Sequence changes in an antibody Fv directed at a Microcystis low-complexity protein

The target is a low-complexity protein from the cyanobacterium Microcystis. Its binding site spans neighbouring loops that present backbone groups alongside polar, aliphatic and aromatic side chains. All structures are models, and the effect of each change on binding is computed rather than measured.

Target sequence: MSSVTRQQLESAINNGLKIGLNGENLQGLDLSGLNLSEFDFSYANLESVNFRGANLSKAILWSVQAAKANFSQANLSGANLGTANLSQCNLSGAILRQASLLGTNLQQADLSSADLRLANLQNTILTDIIYNVQTQWPDGFRFLR

Starting Fv: VH: EVQLVESGGGLIQPGGSLRLSCAASGLTVSTSIMHWVRQAPGKGLEWVSVLFGSGKTRYADSVKGRFTISRNNSKNTLYLQMNSLRAEDTAIYYCARQSHPAFDSWGQGTLVTVSS VL: DIQMTQSPSSVSASVGDRVTITCRASQGIGEGLAWYQQKPGKAPQLLIYAASTLHSGVPPRFSGSGSGTDFTLTITSLQPEDFASYYCQQLYDNSGFTFGGGTKVEIK

The predicted pose of the binder on its target:
Amino acid sequence: MSSVTRQQLESAINNGLKIGLNGENLQGLDLSGLNLSEFDFSYANLESVNFRGANLSKAILWSVQAAKANFSQANLSGANLGTANLSQCNLSGAILRQASLLGTNLQQADLSSADLRLANLQNTILTDIIYNVQTQWPDGFRFLR
Amino acid sequence: EVQLVESGGGLIQPGGSLRLSCAASGLTVSTSIMHWVRQAPGKGLEWVSVLFGSGKTRYADSVKGRFTISRNNSKNTLYLQMNSLRAEDTAIYYCARQSHPAFDSWGQGTLVTVSS
Amino acid sequence: DIQMTQSPSSVSASVGDRVTITCRASQGIGEGLAWYQQKPGKAPQLLIYAASTLHSGVPPRFSGSGSGTDFTLTITSLQPEDFASYYCQQLYDNSGFTFGGGTKVEIK
């Protein structure tokens, strides 16, 4: 169970404070709608966290374990998701412009209507992803079967 | 400008204790990923310990139970408490800050010599 | 723990030579690899992060490549200041942050 609560995070955000979350276990927390811009979550356990509608712009999510997390409608612009495990996550409608997904595992993730323009998808694992006609890919992106 | 300055090294007998300090400027220790790395004379780099911004810690197996990493946030200082020292703990000890994805700032090190 | 196997352990080379150092991880680490240079009597300095990205101020004769388990550091025209020890490090797994054993590049 997490040693940090939503209320503690909201209090820190309201006071203009960034608390140290790298390496933390946040599994299963509801962090929906929070302004977590530029927060450092590196190596955190984010499995099944609810980030729906959260502002994660420029957040550092390096090597996070975020399987089954909900990022629907989240702002991940400019975020660093390098080597993260986002398998089976919900990224529907998420904004990932200029995000780095270098070596990120997106196996079985839902990218329906996600905006990935200018994202770095080098070595990203995209097996069995869900996507639709509104999903916006970086220039030059193509699927390999 | 990031600067990391280690101190507290010296000569100690086996079984003794030392506390190393790493004074930091240009970064905030309480929200950074901070490490200790050691290097025995003529040998390679060996990772020792990490303190995350969350307060969680990890240790190499060779030091687990004997060493404790900690910090004082008001002094912006990282510590390594070393107990039950052994001859094989003889090394230069570096503190380092990890920015993603690398240790981008290193101190110049402090020498710990454990001998009878 | 993820073990990092670095080879060769030493290289004798001349100014102008191309030097290649390899690093192998015991399991996949994606691009979670860094390379460091250490000159005698000095602290290590970061050369390359995320497997292939040059750190600010590093000369372009240094390059890194690889992904997953197999990684390479290349110096394309060895200079006198490049005679040093070189280490790879994995930063994928947060329980070990393991270094390779090092490669000493010596003047021939």

Binder residues are marked HC (heavy chain) or LC (light chain) and numbered sequentially along each chain. Initially, CDR-H1 and CDR-H2 meet the target loop from Gly20 to Glu24, while both chains surround target Tyr43 and Trp62. HC His100 contacts target Asp40, Ser42 and Ile60, and the light chain extends to target Thr83, Leu102 and Asn123.

1. The binder with HC Lys56Arg + LC Glu31Gln + LC Tyr92Val is a stronger predicted hit than the starting design. In CDR-H2, Arg56 preserves the salt bridge to target Glu24. In CDR-L1, Gln31 still rests against target Leu102 and Asn123, although the hydrogen bond to Asn123 is absent in this model. In CDR-L3, Val92 retains the backbone hydrogen bond to target Ser63 and the packing against Thr83, so neither requires an aromatic ring. These contacts do not explain the gain or single out one change. All three are carried forward.

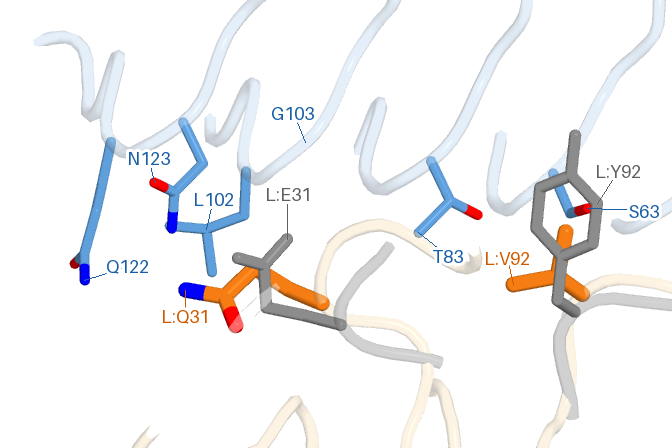
LC Glu31Gln + LC Tyr92Val near target Ser63, Thr83, Leu102 and Asn123, with old side chains gray, new ones orange and target residues blue. Only one of the repeated predictions is pictured each time, with dashes for its possible hydrogen bonds; only those that persist from model to model count as bonds in the text.

2. HC Phe52Ser is predicted to weaken binding to the target greatly. The CDR-H2 phenylalanine lies against target Asn22, Gly23 and Tyr43, whereas the serine variant cannot be placed reliably on the target. A small polar side chain probably cannot replace a ring that spans two target loops. Phe52 stays.

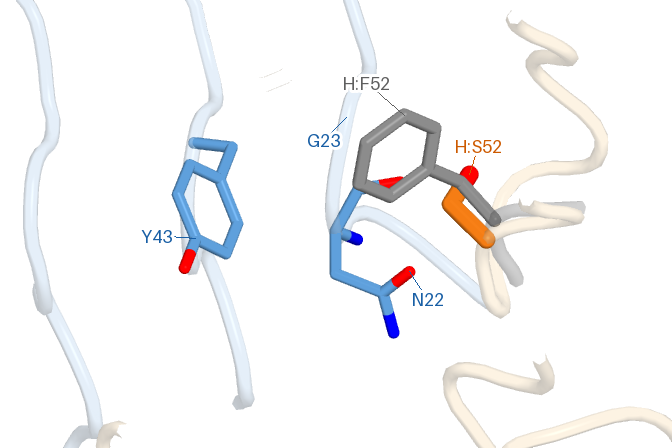
HC Phe52Ser, overlaid on the earlier design's pose, with target Asn22, Gly23 and Tyr43.

3. With HC Ser32Val + HC Ser54Pro + HC Arg56Lys, the computed affinity for the target falls. HC position 32 only grazes target Asn22 with either side chain. HC Pro54 fits against target Gly20, Leu21, Asn22 and Glu24 but loses serine's hydrogen bonds to the Asn22 backbone, consistent with proline having neither an amide hydrogen nor a hydroxyl. HC Lys56 trades the salt bridge with target Glu24 for a hydrogen bond to the Gly23 backbone. HC Thr31 also loses its bond to target Asn22, and HC Gln98 its packing against Tyr43. The lost hydrogen bonds are a plausible cause, but no change is isolated, and none is kept.

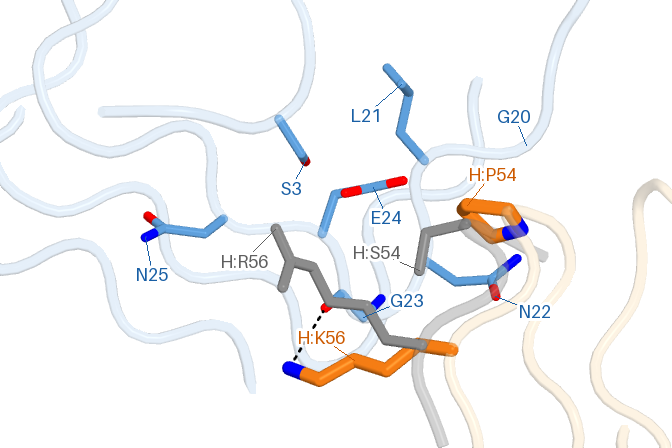
HC Ser54Pro + HC Arg56Lys beside the target segment from Gly20 to Asn25.

4. If we introduce LC Gly30Gln, we see tighter modelled binding. Glycine at this CDR-L1 position makes no persistent target contact, while glutamine reaches target Thr83 and Gly103. The added side chain probably helps by covering more surface at the edge of the site. This variant becomes the best design so far.

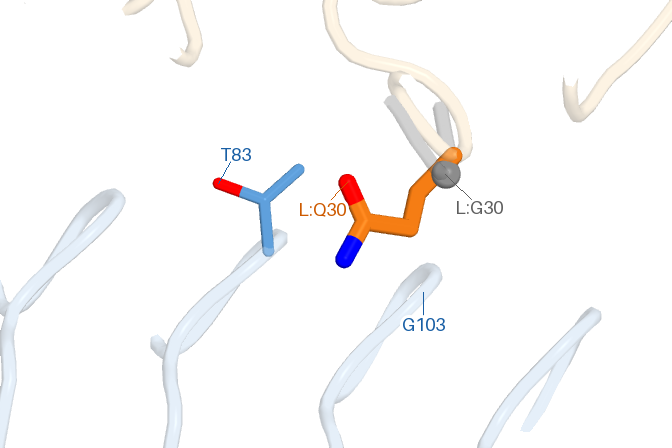
LC Gly30Gln with target Thr83 and Gly103.

5. The binder with HC Ile33Val is a far weaker predicted hit than the best design so far. The CDR-H1 isoleucine sits against target Asn22 and Tyr43, and with valine no dependable bound arrangement emerges. Valine is also hydrophobic and β-branched but is one carbon shorter, which suggests that exact reach matters here. Ile33 is retained.

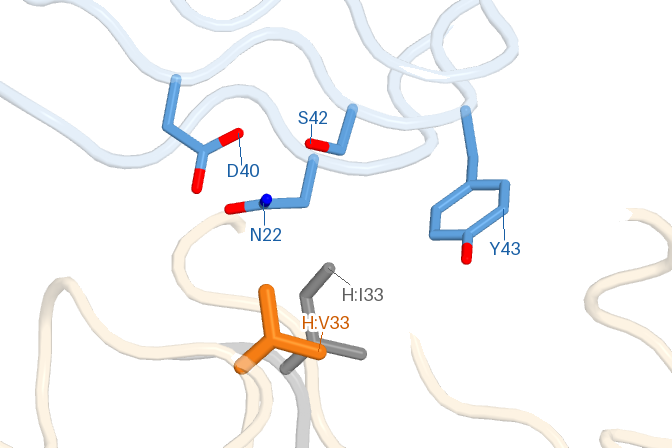
HC Ile33Val with target Asn22, Asp40, Ser42 and Tyr43.

6. HC Pro101Val weakens computed binding to the target. Both residues lie against target Trp62 from CDR-H3, and the variant even adds hydrogen bonds from HC Arg56 to target Ser3 and from the HC His100 backbone to Trp62. The contacts therefore do not account for the loss, though a branched side chain may fit less well than the compact proline ring. The change is dropped.

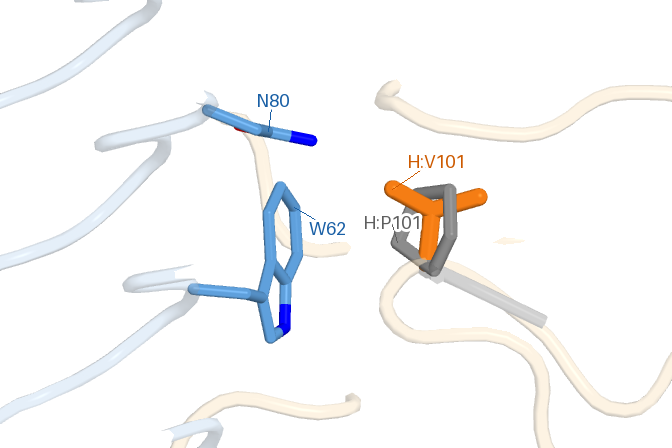
HC Pro101Val with target Trp62 and Asn80.

7. With HC Ser30Ala, the predicted affinity stays about where it was. This CDR-H1 serine only brushes target Gly20, and alanine has no lasting contact, so the hydroxyl appears to contribute little. The best design so far keeps serine.

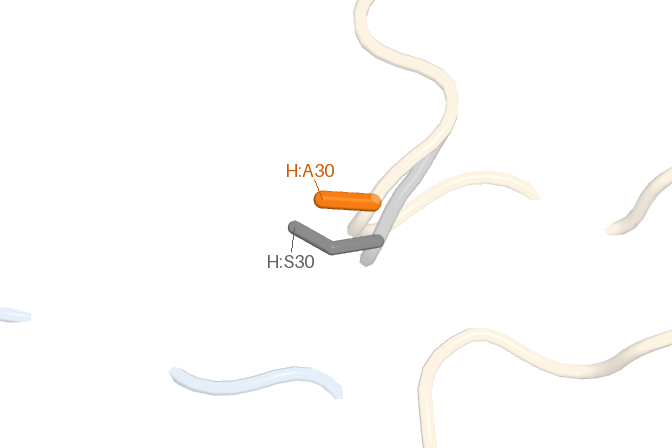
HC Ser30Ala, with no target residue near enough to be drawn.

8. Introducing HC Ser54Gln gives much looser modelled binding. The CDR-H2 serine pairs its backbone with those of target Gly20 and Asn22, bonds through its hydroxyl to the Asn22 backbone, and touches Glu24. The placement of the glutamine variant is uncertain. So close an approach between main chains probably leaves little room for a long side chain, even a polar one. Ser54 stays.

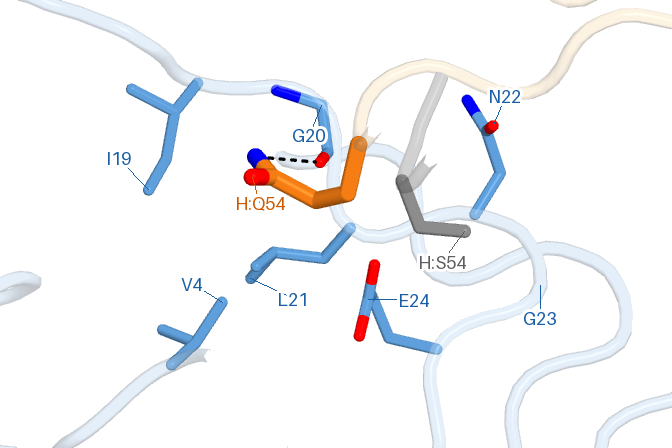
HC Ser54Gln with target Val4 and the segment from Ile19 to Glu24.

9. The binder with HC Ile33Phe + LC Leu91Ile + LC Asn94Ile is a weaker predicted hit than the best design so far. The Fv shifts on the target, and HC Phe33 meets target Ser42 instead of Asn22 and Tyr43. In CDR-L3, the Ile91 backbone keeps its bond to target Tyr43 but exchanges Trp62 for Ser63, while Ile94 touches target Asn22 and Gly23 as well as Tyr43. HC Ser54, LC Gln31 and LC Tyr49 gain contacts, but HC Thr31 and HC Gly53 lose backbone bonds to target Asn22, and HC Phe52 leaves Gly23. The bulkier ring may displace the heavy chain, although the three effects cannot be separated. None is adopted.

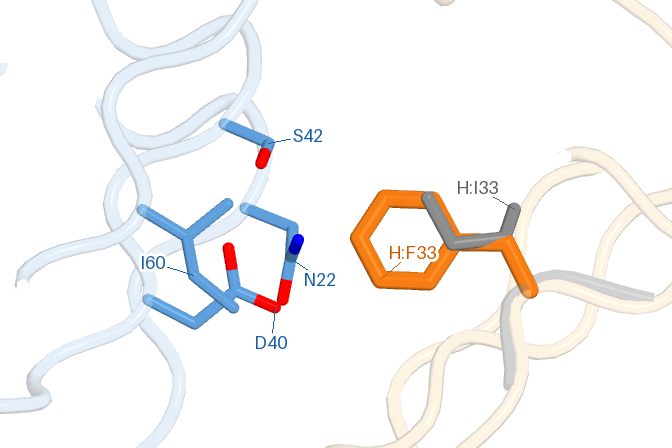
HC Ile33Phe, with the old binder overlaid on the new pose, near target Asn22, Asp40, Ser42 and Ile60.

10. LC Asn94Asp strengthens predicted binding to the target. Aspartate keeps asparagine's shape and its contact with target Tyr43 while adding a negative charge. Elsewhere, HC Arg56 stops packing against target Glu24 and bonds to the Gly23 backbone. The benefit may be electrostatic, but the contacts do not establish a cause. Asp94 joins the best design so far.

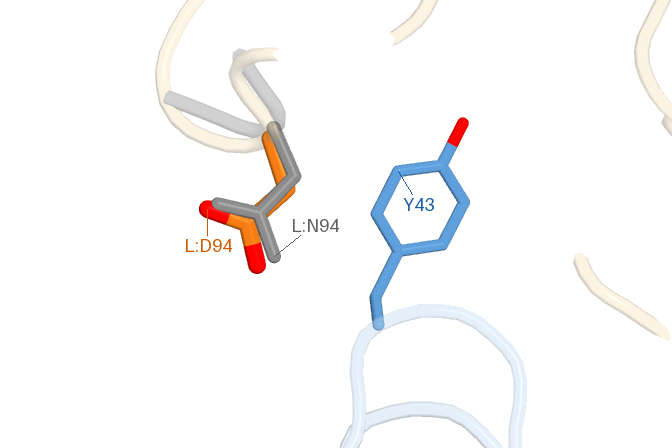
LC Asn94Asp with target Tyr43.

11. With HC Pro101Leu, the modelled affinity falls. Leucine still contacts target Trp62, and HC Arg56 returns to target Glu24, but LC Gln31 loses a hydrogen bond to target Asn123 that it makes in the best design so far. Together with the valine result, this suggests that extra aliphatic bulk is poorly accommodated beside Trp62. Leucine is not kept.

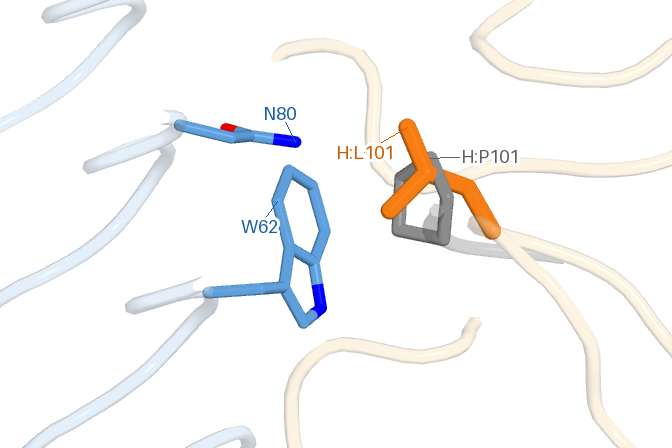
HC Pro101Leu with target Trp62 and Asn80.

12. If we introduce HC His100Tyr + LC Val92Tyr, we see much looser predicted binding. Beforehand, HC His100 rests against target Ile60, and LC Val92 contacts target Ser63 and Thr83. Afterwards, the complex is too uncertain for contacts to be assigned. Because the starting design accommodates LC Tyr92, suspicion falls on the larger ring in CDR-H3, but that change is not tested alone. Both are discarded.

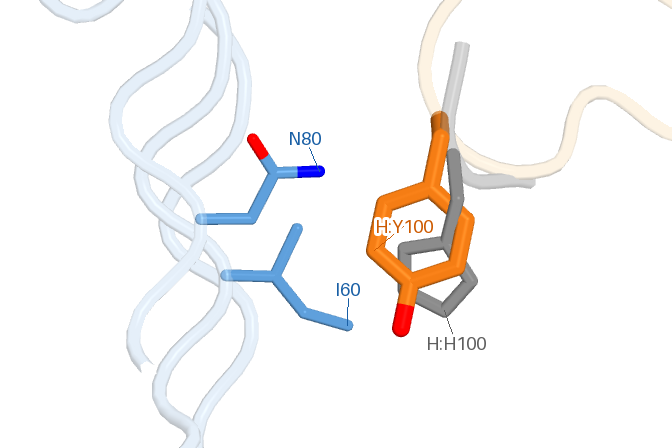
HC His100Tyr with target Ile60 and Asn80.

13. The binder with HC Pro101Gly is predicted to be comparable to the best design so far. Glycine gives up most of the contact with target Trp62, but LC Ala50 in CDR-L2 now meets that residue. HC His100 also gains a hydrogen bond to target Asn80, and LC Gln31 reaches target Gly103. These gains plausibly offset the missing proline ring. The variant is not carried forward.

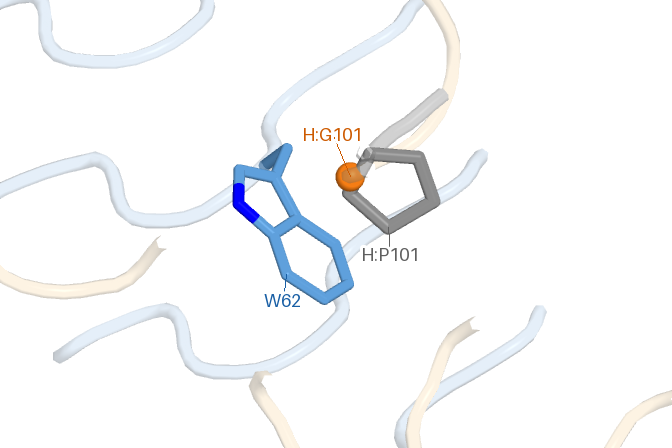
HC Pro101Gly with target Trp62.

14. HC Ser99Arg + HC Pro101Gly strengthens computed binding to the target. The contacts gained with glycine alone reappear, and HC Arg99 lies against target Ile60, where serine had no stable contact. Since glycine alone is about neutral, the gain points to arginine, at least in the presence of Gly101. Its long side chain probably supplies packing surface that serine lacks, and no salt bridge is seen. Both changes are kept.

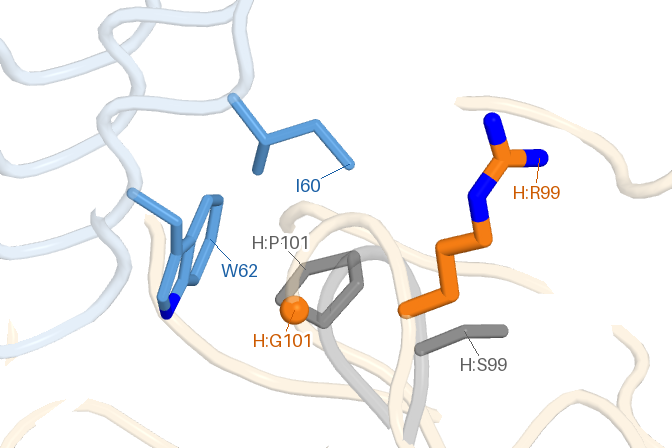
HC Ser99Arg + HC Pro101Gly with target Ile60 and Trp62.

15. With HC Thr31Ser + HC Phe52Tyr + HC Gly101Leu, the expected affinity falls sharply, and no trustworthy complex is obtained. HC Thr31, which contacts target Ile19, Gly20 and Asn22, loses a methyl group. HC Phe52 acquires a hydroxyl on the ring that meets target Asn22, Gly23 and Tyr43. Leucine adds bulk near target Trp62, as in variant 11. Any of these could contribute, and none is retained.

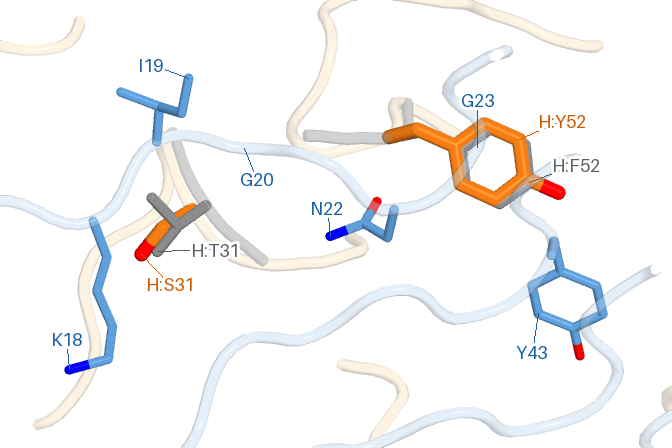
HC Thr31Ser + HC Phe52Tyr, overlaid on the earlier design's pose, with target Ile19, Gly20, Asn22, Gly23 and Tyr43.

The best design overall is variant 14, which is predicted to bind far better than the starting Fv. It carries HC Lys56Arg + HC Ser99Arg + HC Pro101Gly + LC Gly30Gln + LC Glu31Gln + LC Tyr92Val + LC Asn94Asp.

Final Fv: VH: EVQLVESGGGLIQPGGSLRLSCAASGLTVSTSIMHWVRQAPGKGLEWVSVLFGSGRTRYADSVKGRFTISRNNSKNTLYLQMNSLRAEDTAIYYCARQRHGAFDSWGQGTLVTVSS VL: DIQMTQSPSSVSASVGDRVTITCRASQGIQQGLAWYQQKPGKAPQLLIYAASTLHSGVPPRFSGSGSGTDFTLTITSLQPEDFASYYCQQLVDDSGFTFGGGTKVEIK

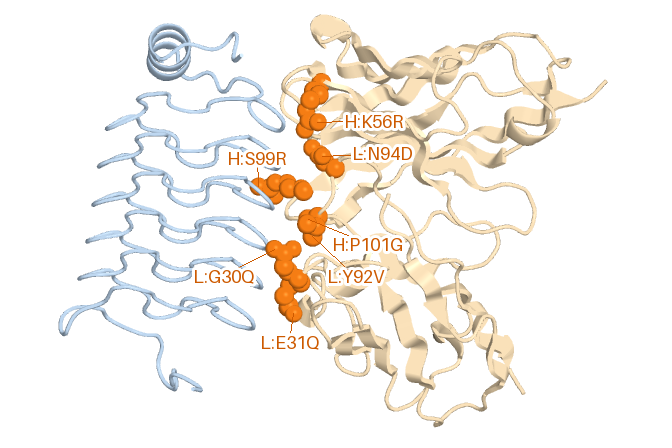
The whole final complex, with the target pale blue, the binder pale orange and side chains that differ from the start as orange spheres.

For this target, the predictions favor a closely fitted core around its Asn22 and Tyr43. Isoleucine at HC 33 and phenylalanine at HC 52 provide the packing, while a small serine at HC 54 and the backbones of HC Thr31 and HC Gly53 hydrogen-bond to the Asn22 loop. HC Gln98, LC Leu91 and LC Phe97 also surround target Tyr43, where aspartate is preferred to asparagine at LC 94.

Around this core, the predictions favor long side chains that reach additional surface: glutamine at LC 30 for target Thr83, and arginine at HC 99 for target Ile60, alongside HC His100. Beside target Trp62, they favor a compact proline or glycine at HC 101. They argue against valine or leucine there, against shrinking HC 33 or HC 52, and against lengthening HC 54. Proline at HC 54 and larger rings at HC 33, HC 52 or HC 100 also look unfavorable, though that evidence comes only from combined changes.